Target, a bacterial HK97 gp10 family phage protein: MADSFTKFKIRMGLRTEQIKRNAEKAVRRAAVAADTWVVLATPVDTGRARANWLTSIGSIGKETTQDTDGDGTATINASTRKIEQWSLGRGTIYITNSLPYIGLLDKGSSAQRPEGMTAGAIQAAQHQLDNAHLLK

Starting nanobody, numbered sequentially along the chain: EVQLVESGGGVVQPGGSLRLSCAASGSIRNALFLAWYRQAPGKQRELVALIPGRWTTYSADSVKGRFTISRVNAKDTVYLQMNSLRPEDTALYYCYMVYLEGLRLYHYWGQGTLVTVSS

Computed backbone of the complex, before any changes:
Amino acid sequence: MADSFTKFKIRMGLRTEQIKRNAEKAVRRAAVAADTWVVLATPVDTGRARANWLTSIGSIGKETTQDTDGDGTATINASTRKIEQWSLGRGTIYITNSLPYIGLLDKGSSAQRPEGMTAGAIQAAQHQLDNAHLLK
Amino acid sequence: EVQLVESGGGVVQPGGSLRLSCAASGSIRNALFLAWYRQAPGKQRELVALIPGRWTTYSADSVKGRFTISRVNAKDTVYLQMNSLRPEDTALYYCYMVYLEGLRLYHYWGQGTLVTVSS
């Protein structure tokens, strides 16, 4: 009696854990896609605006840095390392840029707003979620 | 390791058109991002166009309406259609691809193909 009920409980636990693991992979991939989009879409002047796309988990980061990143690679890699630390139950992944002029940066005009870059980031994240495989 | 090989660069008159191709040695279907960059003499490398998924594209404002990035997954090839070329578009054009495998991010660059816009 207890043997067959225990065996059923173990199988349900393993399947549930695989679903959680696949969901975490999908969320991490979506976050990396969003981060990569905003970093790559940010105009290059000195590269400081790109370097200030910072990732935090559980609380919104408010810091800025004087670092620069001309091609975005170092910034994307740093954000990806941070996103690797995330798992279900660790709160929200925030990708933020706290430079006061970030809303004025423009890919050809001075009126560009952060929501324009955010819309592209959401589309990139959604593409990864649409391709997710929660059940193998 | 994925290799990217650009082609289609050359000399063209102002107002002309070119189509750049980037052949990948591996599948591009699951790449996180595909992009074209350019580097003019004495300048930093700058993003020209970006395709983060299947249907959405981004072009830098300096080339918006003139350059179009596209992908053909069956050929593992990325394209940049360049129209209404201007002398300031003269640059070495690079293909760029990002993979996320597991939790590790991989960046691949092509060797570049030269575009010269002059009379």
């Amino acid at each position: 009696m207890a043997d067959s009920f225990t065996k059923f409980k173990i199988r349900m636990g393993l399947r549930t854990e695989q679903i959680k693991r696949n969901a975490e992979k999908a969320v991490r991939r979506a976050a990396v896609a969003a981060d990569t989009w905003v970093v790559l879409a940010t105009p290059v002047d000195t590269g400081r605006a790109r370097a200030n796309w910072l990732t935090s988990i559980g609380s919104i980061g408010k810091e800025t840095t004087q670092d620069t990143d001309g091609d975005g690679t170092a910034t994307i890699n740093a954000s990806t390392r941070k996103i690797e630390q995330w798992s279900l139950g660790r709160g929200t992944i925030y990708i933020t840029n706290s430079l006061p002029y970030i809303g004025l940066l423009d890919k050809g005009s001075s009126a560009q707003r952060p929501e324009g870059m955010t819309a592209g980031a959401i589309q990139a994240a959604q593409h990864q979620l649409d391709n997710a495989h929660l059940l193998k | 390791e994925v290799q990217l090989v650009e082609s289609g660069g050359g000399v063209v008159q102002p107002g002309g058109s070119l189509r750049l191709s980037c052949a990948a040695s591996g599948s591009i279907r699951n790449a996180l991002f595909l992009a074209w960059y350019r580097q003019a003499p004495g300048k930093q490398r700058e993003l020209v166009a970006l395709i983060p998924g299947r249907w959405t594209t981004y072009s830098a404002d300096s080339v918006k309406g003139r350059f179009t990035i596209s992908r053909v997954n069956a050929k593992d090839t990325v394209y940049l259609q360049m129209n209404s070329l201007r002398p300031e578009d003269t640059a070495l054009y690079y293909c760029y691809m990002v993979y996320l495998e597991g939790l590790r991010l991989y960046h691949y660059w092509g060797q570049g193909t030269l575009v010269t816009v002059s009379s």

All structures and binding outcomes described here were computed, not measured.

## Candidate 1

The binder mutations were Phe33→Tyr, Tyr58→Ala and His107→Gln. Originally, Phe33 lay against target Ala33, Thr36 and Trp37, Tyr58 met target Trp37 and Ala41, and His107 hydrogen-bonded to target Asn77. Predicted affinity was lower than for the starting design, which was kept. No reliable binding pose emerged, so contacts could not explain the loss.

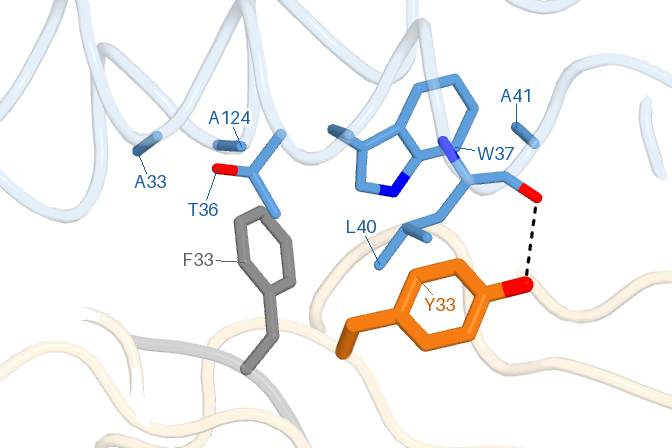
Binder Phe33→Tyr near target Thr36, Trp37 and Leu40, with the old side chain gray, the new one orange and target residues blue. Throughout, dashed lines are the polar contacts of just the one model drawn; the discussion ignores those that don't recur across predictions.

## Candidate 2

Phe33→Leu and Tyr58→Asn replaced two binder rings that contacted target Trp37, while Tyr96→Ile replaced one that grazed target Leu40 and Thr73. The candidate ranked far lower than the starting design and was dropped. It could not be placed with confidence; removing three aromatic rings may have cost too much packing surface.

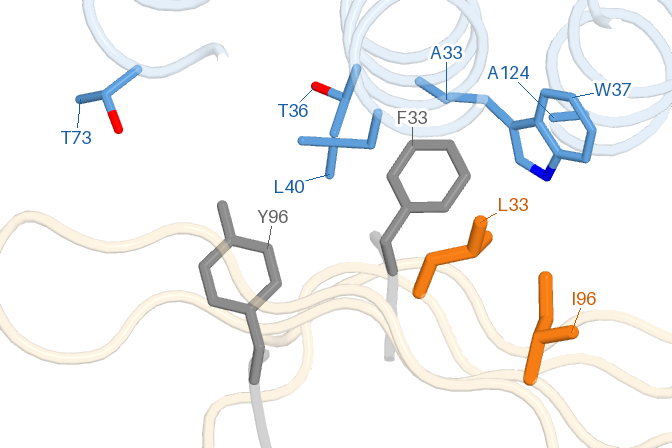
Binder Phe33→Leu and Tyr96→Ile with target Trp37, Leu40 and Thr73.

## Candidate 3

This candidate combined Asn30→Phe, Leu32→Ser and Leu105→Ile. Binder Asn30 had brushed target Arg29, binder Leu32 had contacted target Ala33 and Gln128, and binder Leu105 had rested on target Ile76 and Thr80. The calculation strongly disfavored the set, leaving the starting design in place. The pose was uncertain, although small, polar serine would plausibly pack less well than leucine.

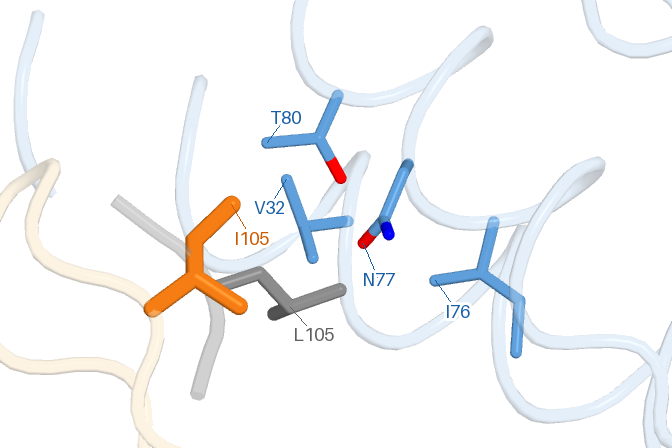
Binder Leu105→Ile, overlaid on the earlier design's pose, beside target Ile76 and Thr80.

## Candidate 4

The single mutation Pro52→Asn altered a CDR2 residue lying against target Trp37. The candidate was predicted to bind better and became the best design so far. Asn52 kept that contact, but the pose shifted. Binder Arg54 gained packing against target His127 and a salt bridge to target Asp130, and binder Thr56 reached target Gln123, whereas binder His107 lost its contacts. Removing proline's backbone constraint may have let CDR2 settle against this target helix.

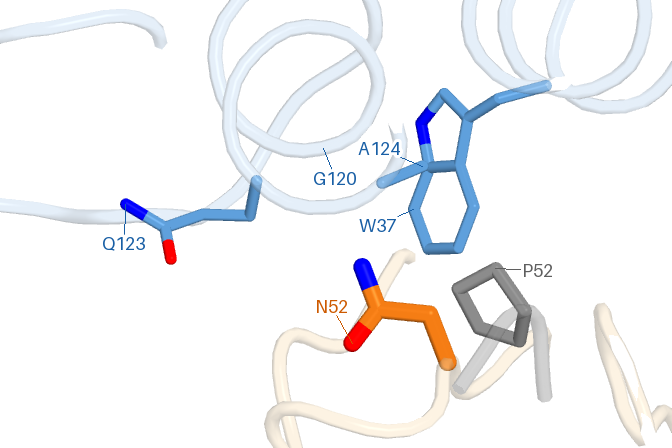
Binder Pro52→Asn with target Trp37, Gly120 and Gln123.

## Candidate 5

Phe33→Tyr, Asn52→Lys and Arg54→Lys changed two binder residues touching target Trp37 and the one paired with target Asp130. The result was a poorer predicted binder than candidate 4. Binder Tyr33 hydrogen-bonded to the backbone of target Leu40, and binder Lys52 reached target Gln123 and Ala124, but Lys54 held no stable contact. Keeping the positive charge did not preserve the salt bridge, whose loss may have contributed.

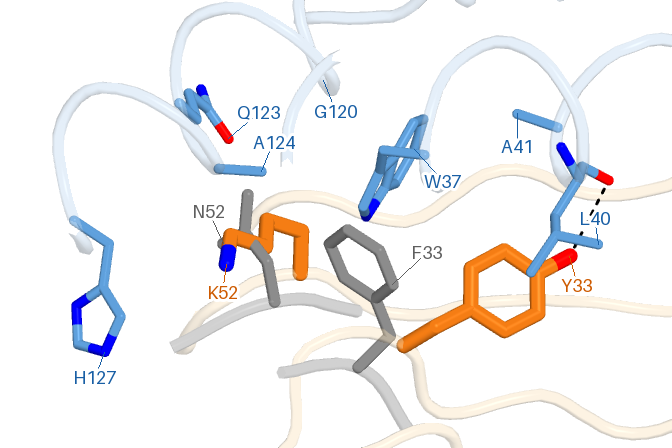
Binder Phe33→Tyr and Asn52→Lys among target Trp37, Leu40 and Gln123.

## Candidate 6

The mutations were Thr57→Arg, Glu101→Gln and Leu103→Gln. Binder Thr57 and Glu101 had been peripheral, while Leu103 had packed against target Arg28, Arg29 and Glu84. Predicted affinity was essentially unchanged, and candidate 4 was retained. In a shifted pose, Gln103 kept only target Glu84. New contacts, including binder Tyr96 with target Thr73 and binder Leu105 with target Thr80, may have offset the losses.

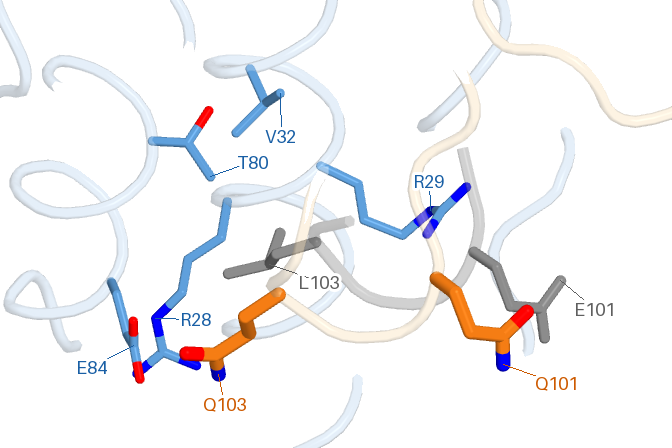
Binder Leu103→Gln and Glu101→Gln near target Arg28, Arg29 and Glu84.

## Candidate 7

Arg54→Gln replaced the binder's partner for target Asp130, Leu103→Asp its contact with target Arg28, Arg29 and Glu84, and Leu105→Arg its contact with target Val32. This combination was predicted to bind far worse than candidate 4. No trustworthy pose was obtained. Placing charges at two hydrophobic CDR3 contacts while removing a salt bridge was a possible cause.

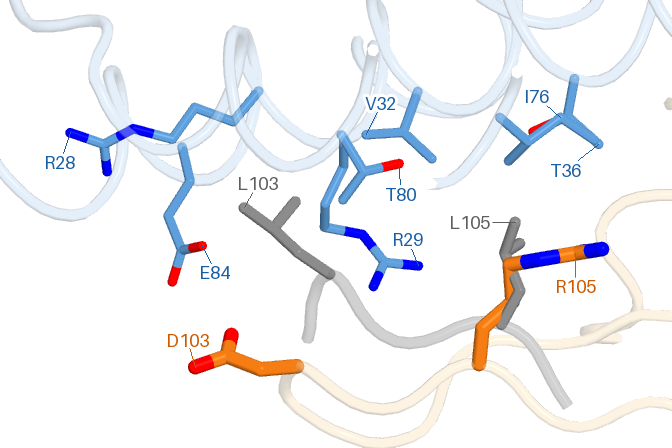
Binder Leu105→Arg and Leu103→Asp, overlaid on the earlier design's pose, with target Arg28, Val32 and Glu84.

## Candidate 8

Ile51→Val, Arg54→Gly and Tyr58→Asn all fell in CDR2. Ile51 had skimmed target Trp37, and Arg54 had engaged target His127 and Asp130. Tyr58 had contacted target Trp37, Ala41 and Gly116, hydrogen-bonding to the Ala41 backbone. Relative to candidate 4, predicted affinity was much lower. Gly54 scarcely reached target His127 and Asn58 retained only target Trp37, suggesting that the shorter residues left too much surface unengaged.

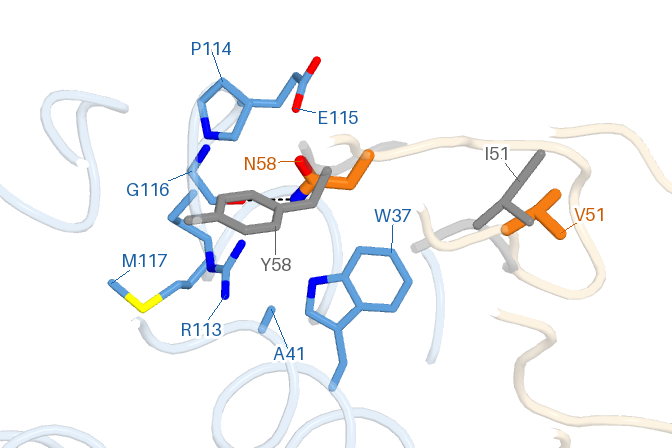
Binder Tyr58→Asn and Ile51→Val with target Trp37, Ala41 and Gly116.

## Candidate 9

Thr56→Trp, Thr57→His and Tyr58→Phe altered consecutive binder residues. Thr56 had met target Gly120 and Gln123, Thr57 had made only glancing contacts, and Tyr58 had bonded to the backbone of target Ala41. The candidate ranked lower than candidate 4. Trp56 contacted target Glu115 and Gln123, while Phe58 stayed on target Ala41 but lost the hydrogen bond and the contact with target Trp37. The missing hydroxyl may have mattered.

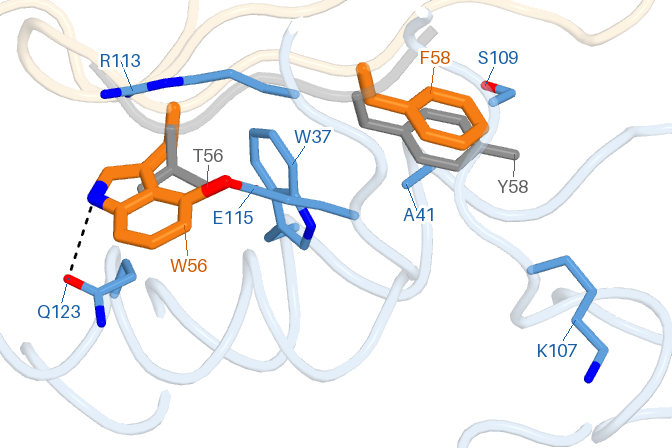
Binder Thr56→Trp and Tyr58→Phe near target Ala41, Glu115 and Gln123.

## Candidate 10

Phe33→Pro, Arg54→Glu and Thr56→Phe changed binder residues whose target partners included Trp37, Asp130 and Gln123, respectively. The calculation rated the result about level with candidate 4, which remained the best design so far. The pose shifted, Pro33 touched only target Thr36, and Glu54 disengaged. However, Phe56 added target Trp37 to its contacts. That aromatic packing may have compensated, and the salt bridge appeared dispensable in this setting.

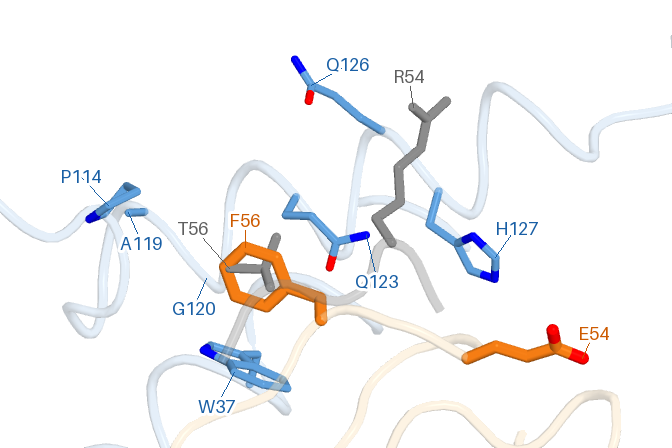
Binder Thr56→Phe and Arg54→Glu with target Trp37, Gln123 and His127.

## Candidate 11

The binder received Trp55→Asp, Thr56→Tyr and Tyr58→Arg. Trp55 had lacked a persistent contact, Thr56 had touched target Gly120 and Gln123, and Tyr58 had lain on target Trp37, Ala41 and Gly116. Predicted affinity was higher than for candidate 4, and all three mutations were carried forward. Tyr56 spanned target Trp37, Ala119, Gly120 and Gln123. Arg58 packed against target Trp37, Ala41 and Met117 and hydrogen-bonded to the target backbone at Ala41, Leu105 and Glu115. A flat ring probably suited the small helix residues, and arginine's donors the backbone carbonyls, but neither effect was isolated here.

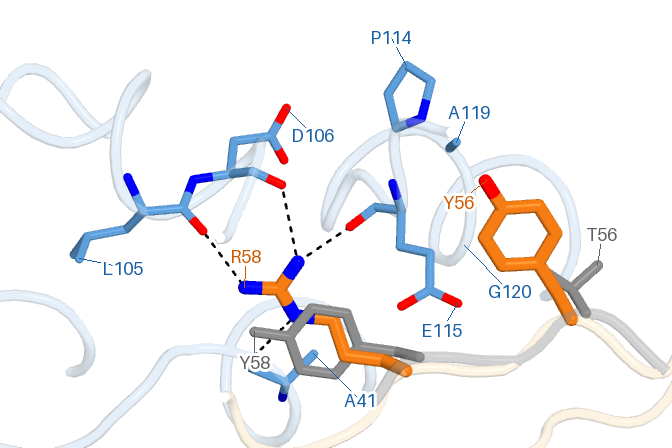
Binder Tyr58→Arg and Thr56→Tyr among target Ala41, Leu105, Glu115 and Gly120.

## Candidate 12

Phe33→Asp and Tyr56→Glu replaced two binder rings contacting target Trp37, and Thr57→Val changed a marginal contact. The candidate was a much poorer predicted binder than candidate 11. Its placement was unresolved, but two carboxylates would be expected to fit badly on this largely nonpolar patch.

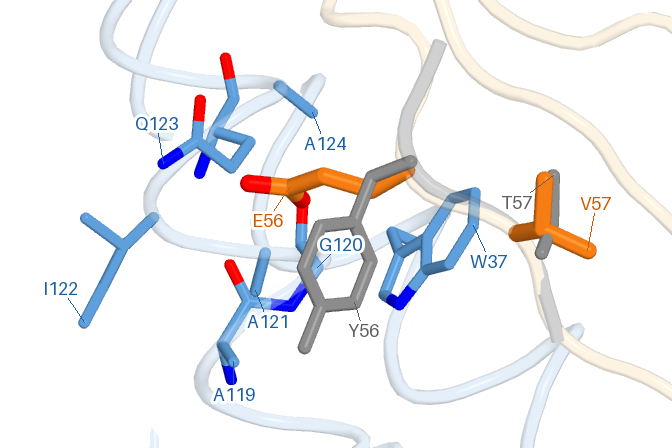
Binder Tyr56→Glu and Thr57→Val, overlaid on the earlier design's pose, near target Trp37, Gly120 and Gln123.

## Candidate 13

Tyr56→Leu was combined with Thr57→Ser and Tyr96→Phe. Binder Tyr56 had linked target Trp37 to the helix around target Gly120, while the other two had made only slight contact. The calculation disfavored this set relative to candidate 11. Leu56 lost target Trp37 and Ala119, and hydrogen bonds from binder Asn52 and Arg54 to target Gly120 and Gln123 disappeared. The ring may have helped to position the surrounding loop.

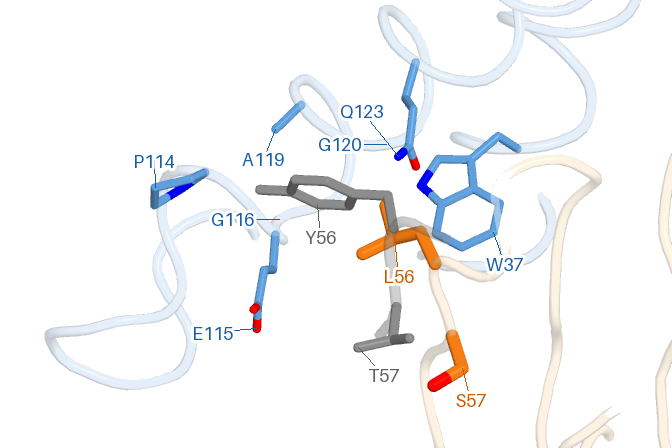
Binder Tyr56→Leu and Thr57→Ser with target Trp37, Glu115 and Gln123.

## Candidate 14

Tyr56→Lys alone replaced the binder ring covering target Trp37, Ala119, Gly120 and Gln123. The candidate was predicted to bind far worse than candidate 11. Lys56 retained only target Gln123, to which binder Arg54 no longer hydrogen-bonded. This isolated the importance of position 56, where a flexible, charged chain apparently could not reproduce the ring's broad packing.

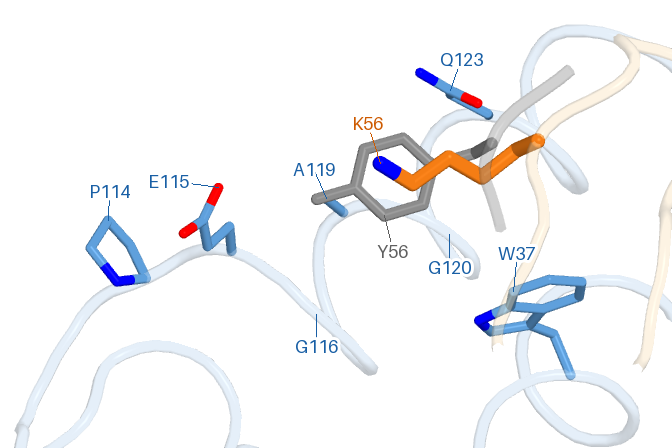
Binder Tyr56→Lys beside target Trp37, Ala119, Gly120 and Gln123.

## Candidate 15

The mutations were Phe33→Lys, Leu50→Ile and Ser59→Ala. Binder Phe33 had contacted target Thr36, Trp37 and Ala124, binder Leu50 had covered target Trp37, Leu40 and Ala41, and binder Ser59 had grazed target Glu115. The result ranked far lower than candidate 11. With no dependable pose, burial of the lysine charge and a poor fit of the β-branched isoleucine remained only possibilities.

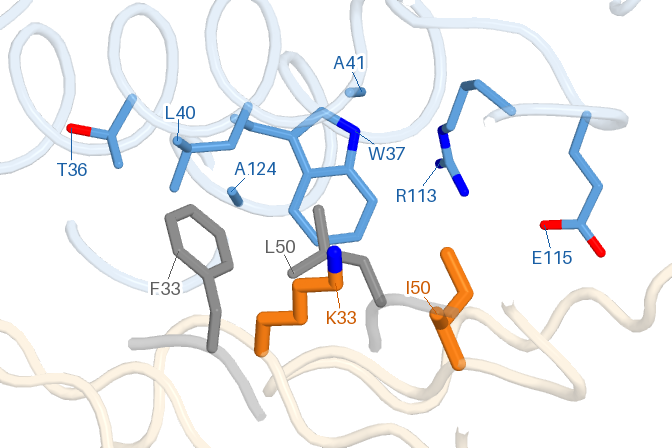
Binder Phe33→Lys and Leu50→Ile near target Thr36, Trp37 and Leu40.

## Candidate 16

Phe33→Ala, Gly53→Pro and His107→Tyr changed one residue in each CDR. Phe33 had rested on target Thr36, Trp37 and Ala124, Gly53 had just reached target His127, and His107 had no lasting contact. The calculation favored this candidate over candidate 11, making it the best design so far. Ala33 made little contact, but Pro53 packed against target His127, and Tyr107 met target Thr73 and hydrogen-bonded to target Asn77. Binder Tyr96, Val98 and Leu105 gained packing against target Leu40, Thr36 and Ile76, respectively. Less bulk at position 33 may have let CDR3 approach, although the three contributions could not be separated.

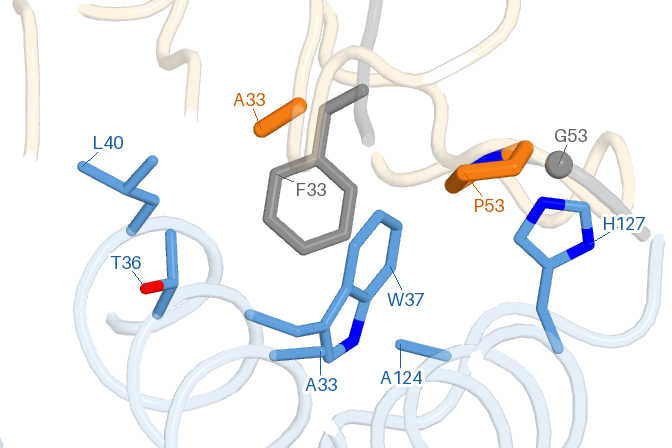
Binder Phe33→Ala and Gly53→Pro with target Thr36, Trp37 and His127.

## Candidate 17

The binder mutations Arg29→Lys, Asn30→Asp and Tyr99→Phe involved only one residue touching the target, Asn30, which had brushed target His127. Predicted affinity was about the same as for candidate 16, and the mutations were not kept. Contacts were unchanged, consistent with these side chains contributing little.

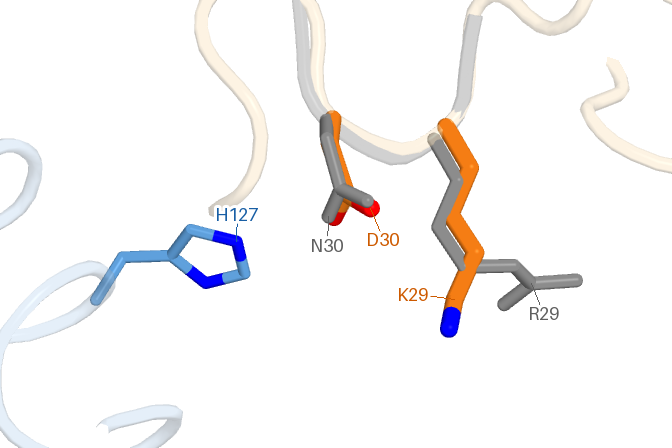
Binder Asn30→Asp and Arg29→Lys with target His127.

## Final design and target preferences

Candidate 16 was the best overall and ranked far higher than the starting design, with a confidently modelled interface. It carried Phe33→Ala, Pro52→Asn, Gly53→Pro, Trp55→Asp, Thr56→Tyr, Tyr58→Arg and His107→Tyr.

Final sequence: EVQLVESGGGVVQPGGSLRLSCAASGSIRNALALAWYRQAPGKQRELVALINPRDYTRSADSVKGRFTISRVNAKDTVYLQMNSLRPEDTALYYCYMVYLEGLRLYYYWGQGTLVTVSS

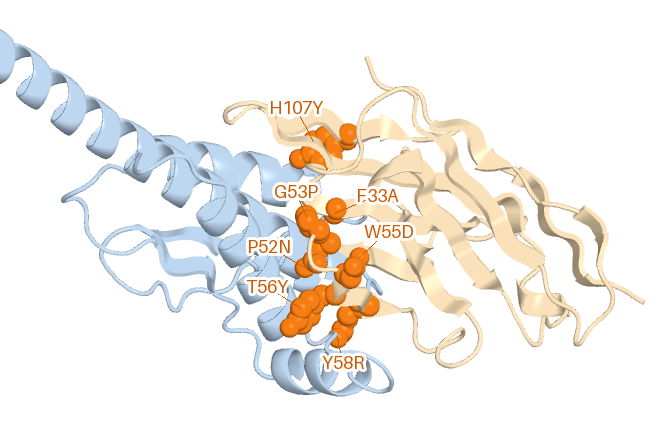
The final complex, with the target pale blue, the binder pale orange and side chains that differ from the start as orange spheres.

The predictions favored a CDR2 that covered target Trp37 and the neighboring target helix from Ala119 to Asp130. Single mutations gave the clearest evidence, supporting asparagine over proline at binder position 52 and tyrosine over lysine at 56. Combined mutations and modelled contacts further suggested leucine at 50 for the nonpolar patch, proline at 53 against target His127, and a long hydrogen-bond donor such as arginine at 58 to reach the target backbone. Binder Arg54 supplied a salt bridge to target Asp130, although one candidate lost it without a net predicted cost.

In CDR3, the favored design placed binder Tyr96 and Val98 on target Leu40 and Thr36. Binder Leu100, Leu103 and Leu105 lay along the target helices bearing Arg29 and Thr80, and binder Tyr107 offered both packing and a hydrogen bond at target Asn77.

Binder position 33 accommodated small nonpolar residues. The predictions disfavored candidates with a charge at binder position 33 or 56, a short side chain or phenylalanine at 58, or charges at both 103 and 105. Apart from lysine at 56, these cautions rested on mutations made in combination.